# Side-chain replacements in a minibinder for UPF0342 protein GX863_00470

The target is UPF0342 protein GX863_00470, from Bacillota.

Target sequence: MATYDKAYELARELKESEEYKEYQKAKQAIQANEAAMSILRDFREKQIRLEMDLLSGKEPDEKAKEEMQKLTDLVNMHGEVKRFMDAERRILIVMSDIQRILTGALNLLDYNR

Starting binder sequence: ESLLEKSKEARSIADSLFEEVEELKEEVEEEGEETEDVKKKRAEIILKSDLAANMLKYFIKWNLATIAELL

Modelled complex:
């Protein structure tokens, strides 16, 4: 079926993309470094609270912002953590854009009524 | 709230954060000096960029869940 052929071609293009290749390399590097993994886990755990506040319509307080700035500085001092977070951001943007294209074209979610 | 509405909210938050990031980048470029205020703005750019990316995770997740419910 032509639709499935195009889906496989998209998957192949994503697998060959610079974003995916860098994500895989950065993931392998951070997974081999227990100290870097610990910093990433700490950052993600505290970031979740900020995310939940935003999704609830709340503005994070200044104390929470200051704590995250200190964690951001720590991340920047550890290149493997920074590399992974940058790579993850880039692949997420790609995947999000593909999702927007598919759902917008199909009007399954009433985006374009 | 439905999963569709949560998906839309996550995307809206991500778009707003990316816009704030672009404004901060312009402010940093305009100042031209590495002041304490510029350093704070650079840290804010990084934080908001990562928050926006994580909001896109929620968008993808809830959007796919909504599609599965419709199909």
């Amino acid at each position: 079926m032509a639709t499935y052929d195009k889906a496989y071609e998209l998957a192949r293009e994503l697998k060959e993309s610079e974003e995916y290749k860098e994500y895989q390399k950065a993931k392998q590097a951070i997974q081999a470094n227990e100290a870097a993994m610990s910093i990433l886990r700490d950052f993600r755990e505290k970031q979740i609270r900020l995310e939940m506040d935003l999704l609830s319509g709340k503005e994070p307080d200044e104390k929470a912002k200051e704590e995250m700035q200190k964690l951001t500085d720590l991340v920047n001092m550890h290149g493997e953590v920074k590399r992974f977070m940058d790579a993850e951001r880039r692949i997420l943007i790609v995947m999000s854009d593909i999702q927007r294209i598919l759902t917008g074209a199909l009007n399954l979610l009433d985006y374009n009524r | 709230e439905s999963l569709l509405e949560k998906s839309k909210e996550a995307r809206s938050i991500a778009d707003s954060l990316f816009e704030e990031v672009e404004e901060l980048k312009e402010e940093v470029e305009e100042e031209g000096e590495e002041t304490e205020d510029v350093k704070k703005k650079r840290a804010e750019i990084i934080l908001k960029s990562d928050l926006a990316a994580n909001m896109l995770k929620y968008f993808i997740k809830w959007n796919l869940a909504t599609i599965a419910e419709l199909l």

Every structure and binding outcome here is a prediction drawn from a modeled interface, and none has been measured.

1. Problem: In the starting binder, our first working design, Met55 rests against the target's Glu51 and Leu55. What does M55R do? Solution: Predicted binding is reduced, so methionine stays. The mutant cannot be placed reliably on the target, leaving its contacts unknown. Arginine might seem a partner for Glu51, but its charged tip is probably a poor neighbor for Leu55.

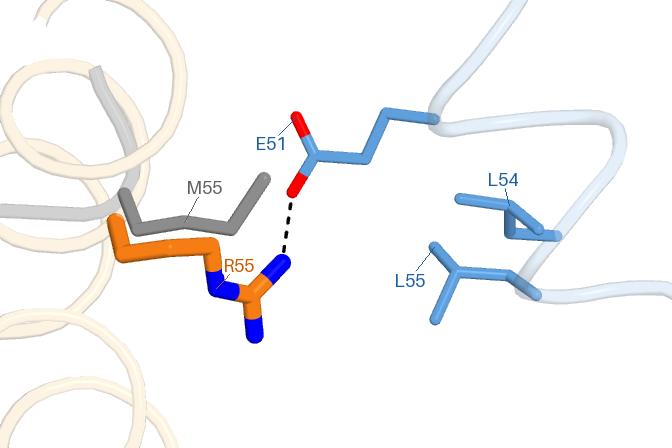
M55R beside target Glu51, Leu54 and Leu55, with the old side chain in gray, the new one in orange and target residues in blue. These views use one predicted model apiece and draw its polar contacts as dashes; the description keeps to bonds found in a majority of the models.

2. Problem: Binder Tyr58 hydrogen-bonds to target Glu51 and lies against both it and Leu55. How does Y58Q fare? Solution: This mutant is a poorer predicted binder and is set aside. Its bound arrangement is too uncertain to read. Glutamine can also form hydrogen bonds, so the missing ingredient may be the broad surface of the ring.

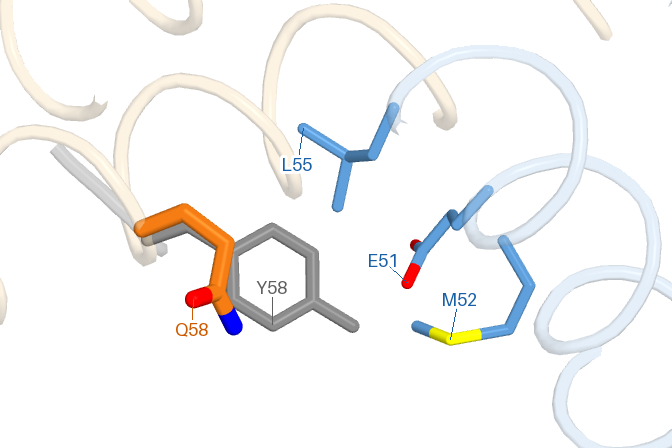
Y58Q with target Glu51, Met52 and Leu55.

3. Problem: Binder Leu51 leans on target Gln47. What follows from L51T? Solution: Predicted binding is essentially unchanged, and the working design keeps leucine. Threonine hydrogen-bonds to Gln47, while binder Ile46 picks up contact with target Lys82. The polar bond plausibly makes up for the lost packing.

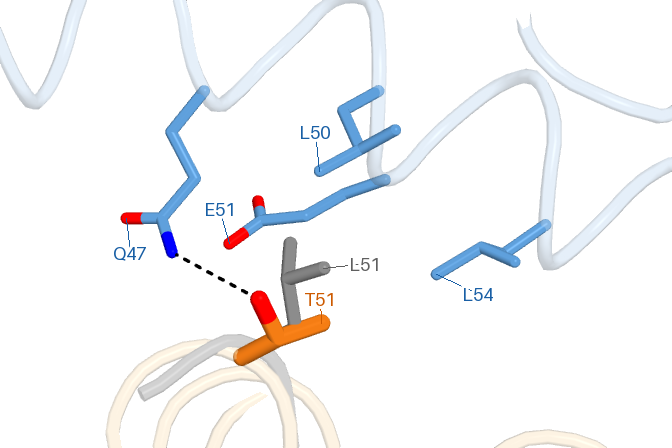
L51T among target Gln47, Leu50, Glu51 and Leu54.

4. Problem: Leu47, on the binder's second helix, touches target Met68. What happens with L47W? Solution: Predicted affinity rises sharply, and this mutant becomes the working design. Tryptophan spreads across Lys65, Met68 and Gln69 on a target helix, where its large ring likely buries more surface than leucine can. The gain comes even though binder Asn54 loses its hydrogen bonds to target Gln47 and Glu51 and now simply rests on Gln47.

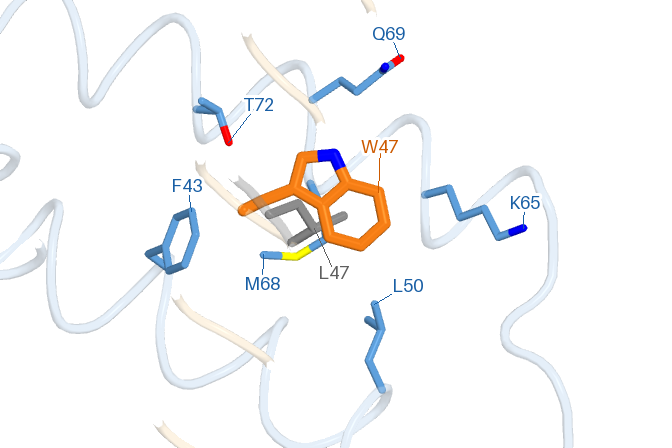
L47W with target Phe43, Leu50, Lys65, Met68, Gln69 and Thr72.

5. Problem: Binder Asn54 sits against target Gln47. What does removing its side chain with N54G do? Solution: Predicted affinity holds steady, and the replacement is not kept. Glycine only grazes target Gln47 and Glu51, and binder Asp50 switches its salt bridge from target Arg44 to Arg89. The asparagine side chain appears to contribute little.

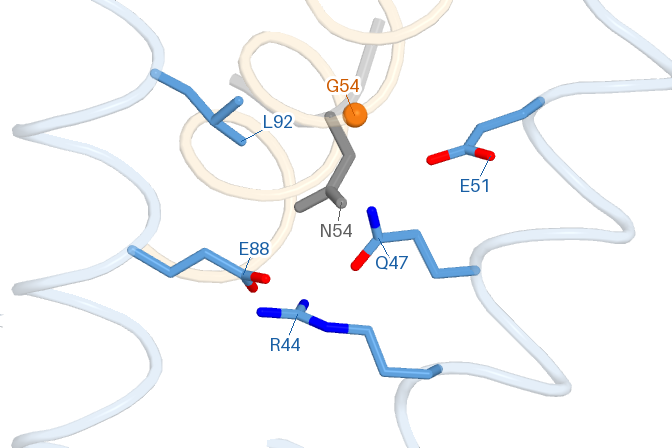
N54G near target Arg44, Gln47, Glu51, Glu88 and Leu92.

6. Problem: Near the binder's C-terminus, Leu70 contacts target Leu109 and Tyr111. How does L70Y compare? Solution: The mutant is predicted to bind about as well, so leucine remains. Tyrosine keeps the contact with Leu109 but not Tyr111, suggesting that the exact fit at this end matters little.

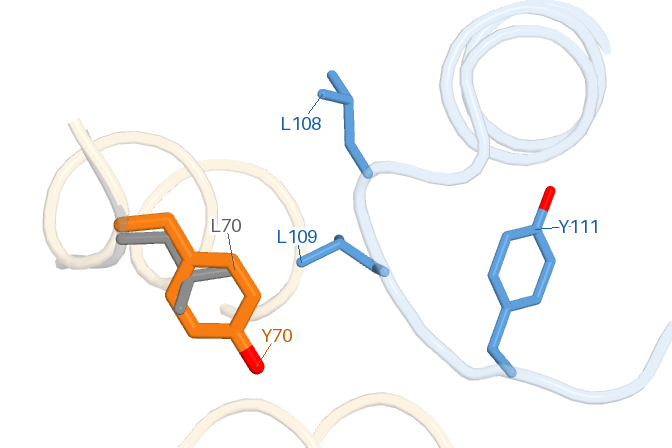
L70Y beside target Leu108, Leu109 and Tyr111.

7. Problem: Binder Trp47 covers target Lys65, Met68 and Gln69. What is the effect of W47T? Solution: The mutant is predicted to bind far more weakly, and tryptophan stays. Threonine touches target Phe43 and Met68 but gives up Lys65 and Gln69. Binder Asn54 regains its hydrogen bonds without rescuing the result. Together with the leucine version, this points to a site that rewards a large hydrophobic surface.

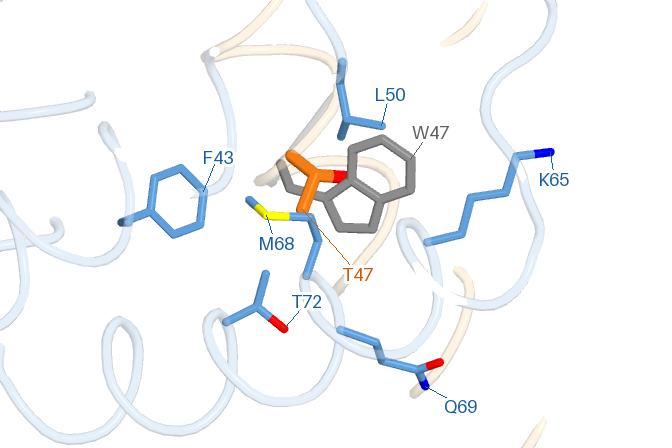
W47T with target Phe43, Leu50, Lys65, Met68, Gln69 and Thr72.

8. Problem: In the working design, binder Leu51 now nestles among target Gln47, Leu50, Glu51 and Leu54. What does L51N do? Solution: Predicted affinity falls steeply, and the replacement is dropped. Asparagine makes only glancing contact with those residues, and its amide probably suits the target leucines poorly. Threonine may have been tolerated because it retains some nonpolar surface, though it was also tried before Trp47 arrived, when Leu51 was less engaged.

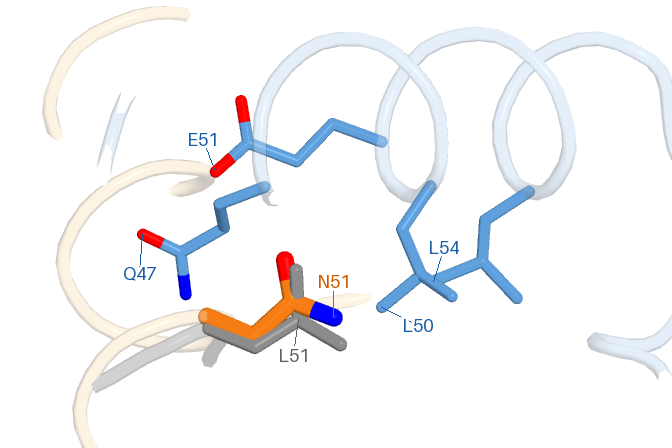
L51N among target Gln47, Leu50, Glu51 and Leu54.

9. Problem: Glu9, on the binder's first helix, has no lasting contact with the target. What comes of reversing its charge with E9R? Solution: Predicted binding is improved, and Arg9 joins Trp47 in the working design. Arginine hydrogen-bonds to the backbone of target Leu55, likely because it has the reach and the donor groups that glutamate lacks. Binder Lys57 also no longer sits close to the like-charged target Arg44, which may help.

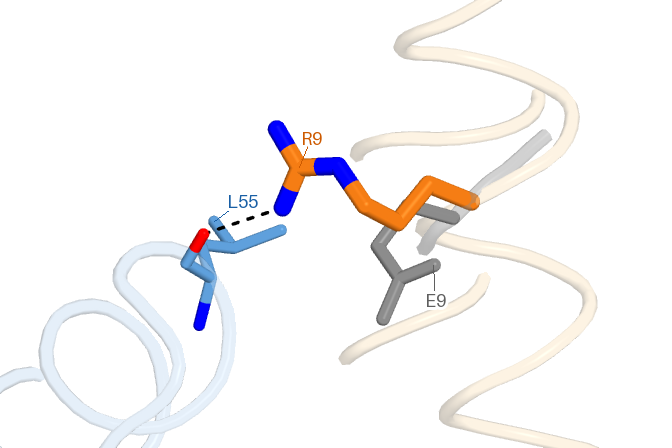
E9R beside target Leu55.

10. Problem: Binder Thr66 lies against target Leu109. How does T66D fare? Solution: There is no real change in predicted binding, and threonine is retained. Aspartate trades the Leu109 contact for a salt bridge to target Arg113, and binder Asp15 pairs with target Arg100. Such pairs compete with water, and binder Lys57 returns close to target Arg44, so gains and costs may cancel.

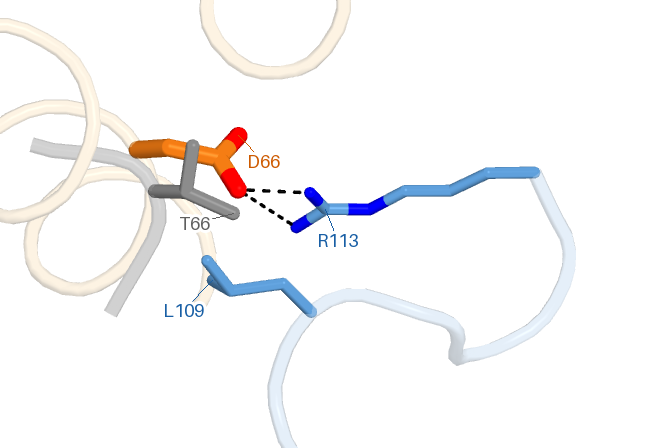
T66D with target Leu109 and Arg113.

11. Problem: Binder Asn63 touches target Gln99 and hydrogen-bonds to it. What happens with N63T? Solution: Predicted affinity stays level, so the working design stands. Threonine still touches Gln99 but loses the hydrogen bond, and neighboring contacts shuffle. That bond seems dispensable.

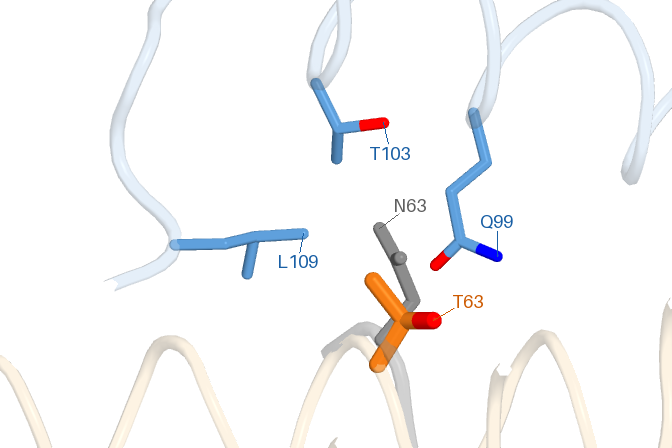
N63T near target Gln99, Thr103 and Leu109.

12. Problem: Binder Arg11 presses against target Arg100, bringing positive charges together. What does R11W do? Solution: The mutant is a comparable predicted binder and is not carried forward. Tryptophan rests on Arg100 without the repulsion, but binder Lys57 again approaches target Arg44. Either these effects offset each other or the original repulsion is probably mild.

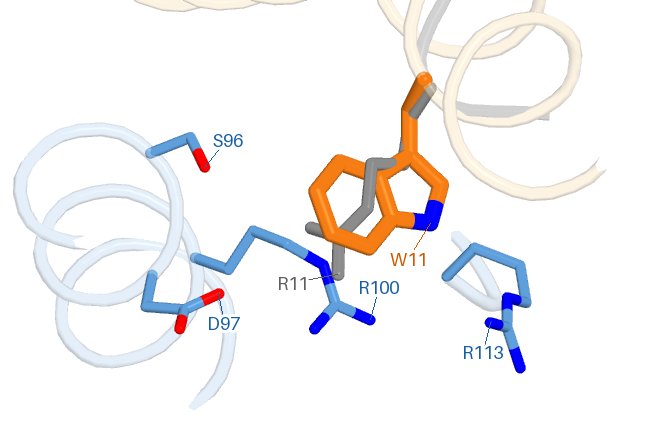
R11W with target Ser96, Asp97, Arg100 and Arg113.

13. Problem: Binder Asn54 still rests on target Gln47. How does the bulkier N54Y compare? Solution: Predicted binding is about the same, and asparagine stays. Tyrosine hydrogen-bonds to target Arg44 and Glu88 and also reaches Gln47, Glu51 and Leu92. Meanwhile, binder Asp50 loses its hydrogen bond to target Gln47, and binder Tyr58 leaves target Met52. The contacts do not fully explain why so much new packing brings no benefit.

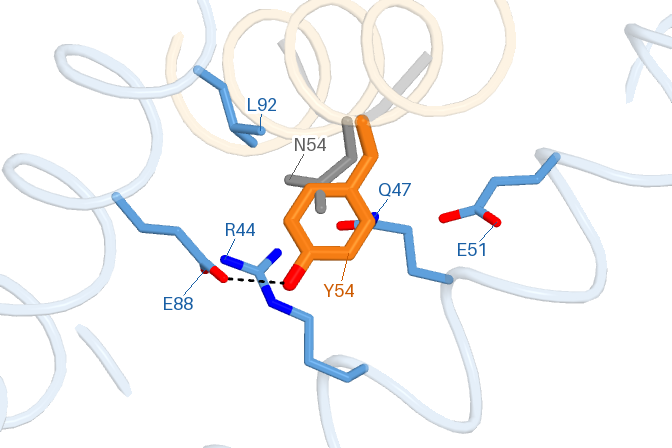
N54Y near target Arg44, Gln47, Glu51, Glu88 and Leu92.

14. Problem: What if the same binder asparagine, against target Gln47, shrinks to serine in N54S? Solution: Predicted affinity is again unmoved, and the mutant is set aside. Serine hydrogen-bonds to target Glu51. With glycine, tyrosine and serine all matching asparagine, this position looks permissive.

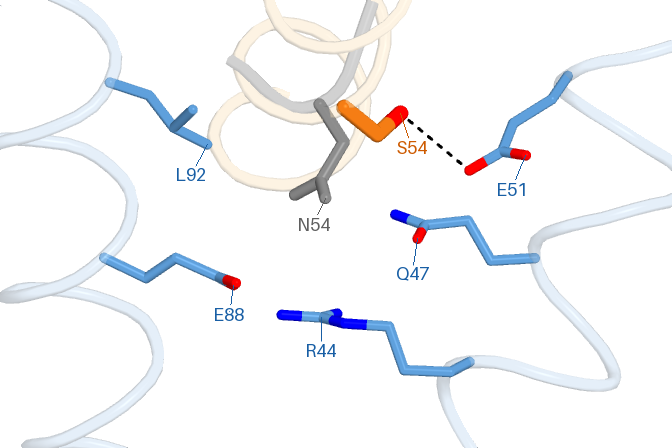
N54S near target Arg44, Gln47, Glu51, Glu88 and Leu92.

15. Problem: Ile13, on the binder's first helix, meets target Leu54 and Leu55. What is the effect of I13F? Solution: The mutant is predicted to bind more weakly, so isoleucine remains. Phenylalanine meets the same leucines, while binder Phe59 loses touch with target Arg100. The contacts offer no clear cause, although a flat ring may fit here less comfortably than a branched chain.

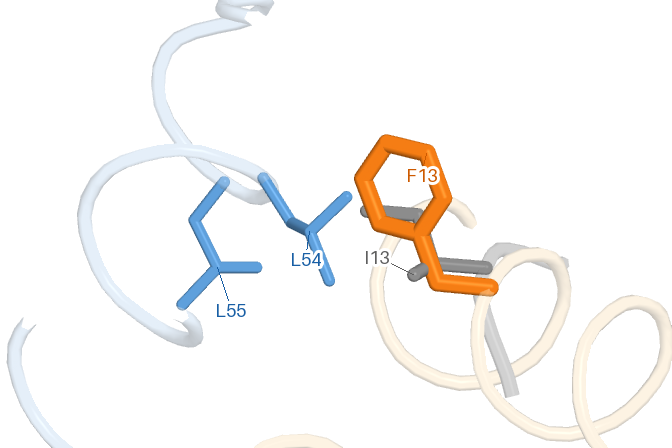
I13F beside target Leu54 and Leu55.

16. Problem: Binder Lys40 lies along target Gln69. What follows from K40H? Solution: Predicted binding is effectively unchanged, and lysine is kept. Histidine maintains the contact and adds hydrogen bonding to Gln69, as do binder Glu44 and Trp47. These bonds may merely replace ones that the glutamine would make with water.

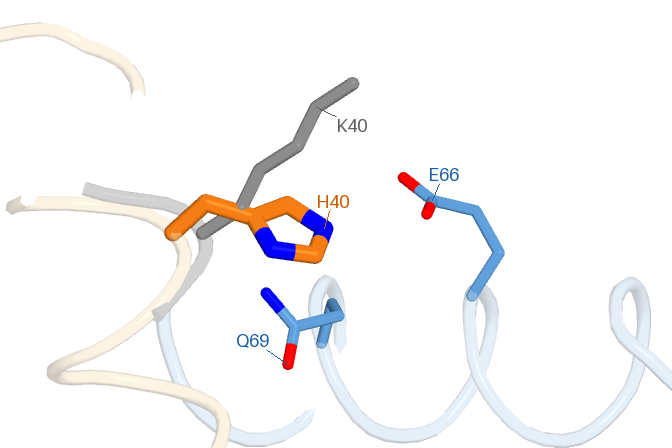
K40H with target Glu66 and Gln69.

17. Problem: Binder Phe18 touches target Ile93. How does F18V fare? Solution: The mutant matches the working design in predicted affinity and is not adopted. Valine makes no consistent contact with the target. The ring is perhaps expendable because binder Leu56 also covers Ile93.

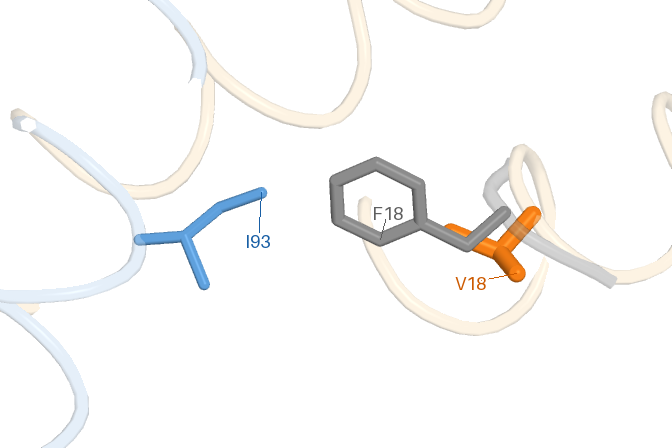
F18V beside target Ile93.

18. Problem: Binder Leu64 rests against target Gln99. What does L64I do? Solution: Predicted binding remains much the same, and leucine stays. Isoleucine scarcely reaches Gln99, and contacts shift elsewhere. Leucine's contact with this polar residue is probably worth little.

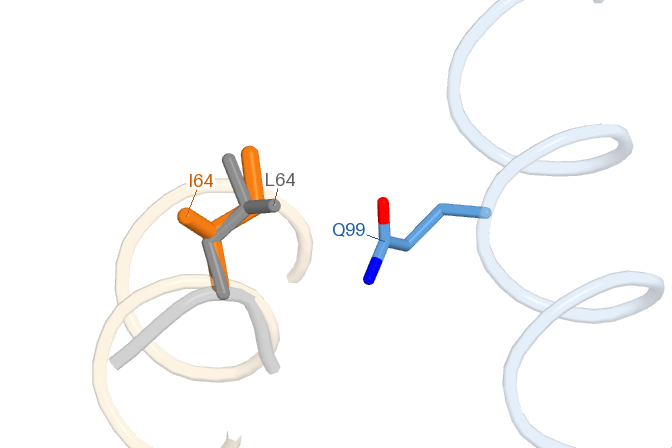
L64I beside target Gln99.

The best design of the series carries E9R/L47W. It is predicted to bind far more tightly than the start, and its interface is modeled with confidence.

Final binder sequence: ESLLEKSKRARSIADSLFEEVEELKEEVEEEGEETEDVKKKRAEIIWKSDLAANMLKYFIKWNLATIAELL

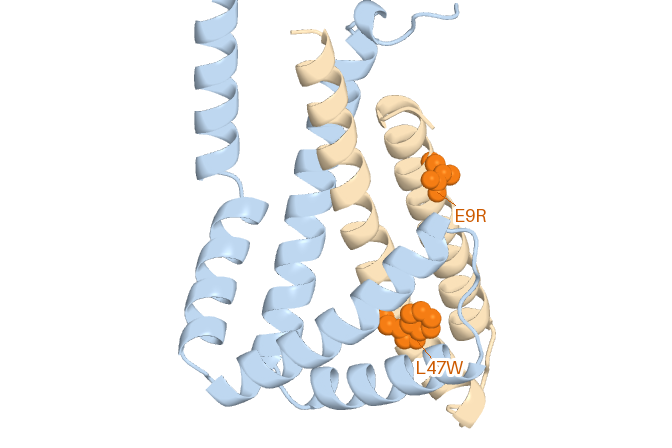
The final complex, with the target in pale blue, the binder in pale orange and the E9R/L47W side chains as orange spheres.

What does this target want from a binder? The predictions most strongly favor a large aromatic side chain at binder position 47, where tryptophan ends up against target Leu50, Lys65 and Met68, together with leucine at position 51 against target Leu50, Glu51 and Leu54. Around target Leu55, they favor the binder's branched Ile13, flexible nonpolar Met55 and aromatic Tyr58, plus arginine at position 9 to hydrogen-bond to the target backbone.

The predictions argue against shrinking binder position 47 and, with Trp47 present, against asparagine at 51. They also disfavor arginine at 55, glutamine at 58 and phenylalanine at 13. Binder positions 11, 18, 40, 54, 63, 64, 66 and 70 tolerate the replacements tried, but extra hydrogen bonds or salt bridges there bring no predicted gain. Above all, the models favor well-fitted hydrophobic coverage of target Leu50, Leu54, Leu55 and Met68.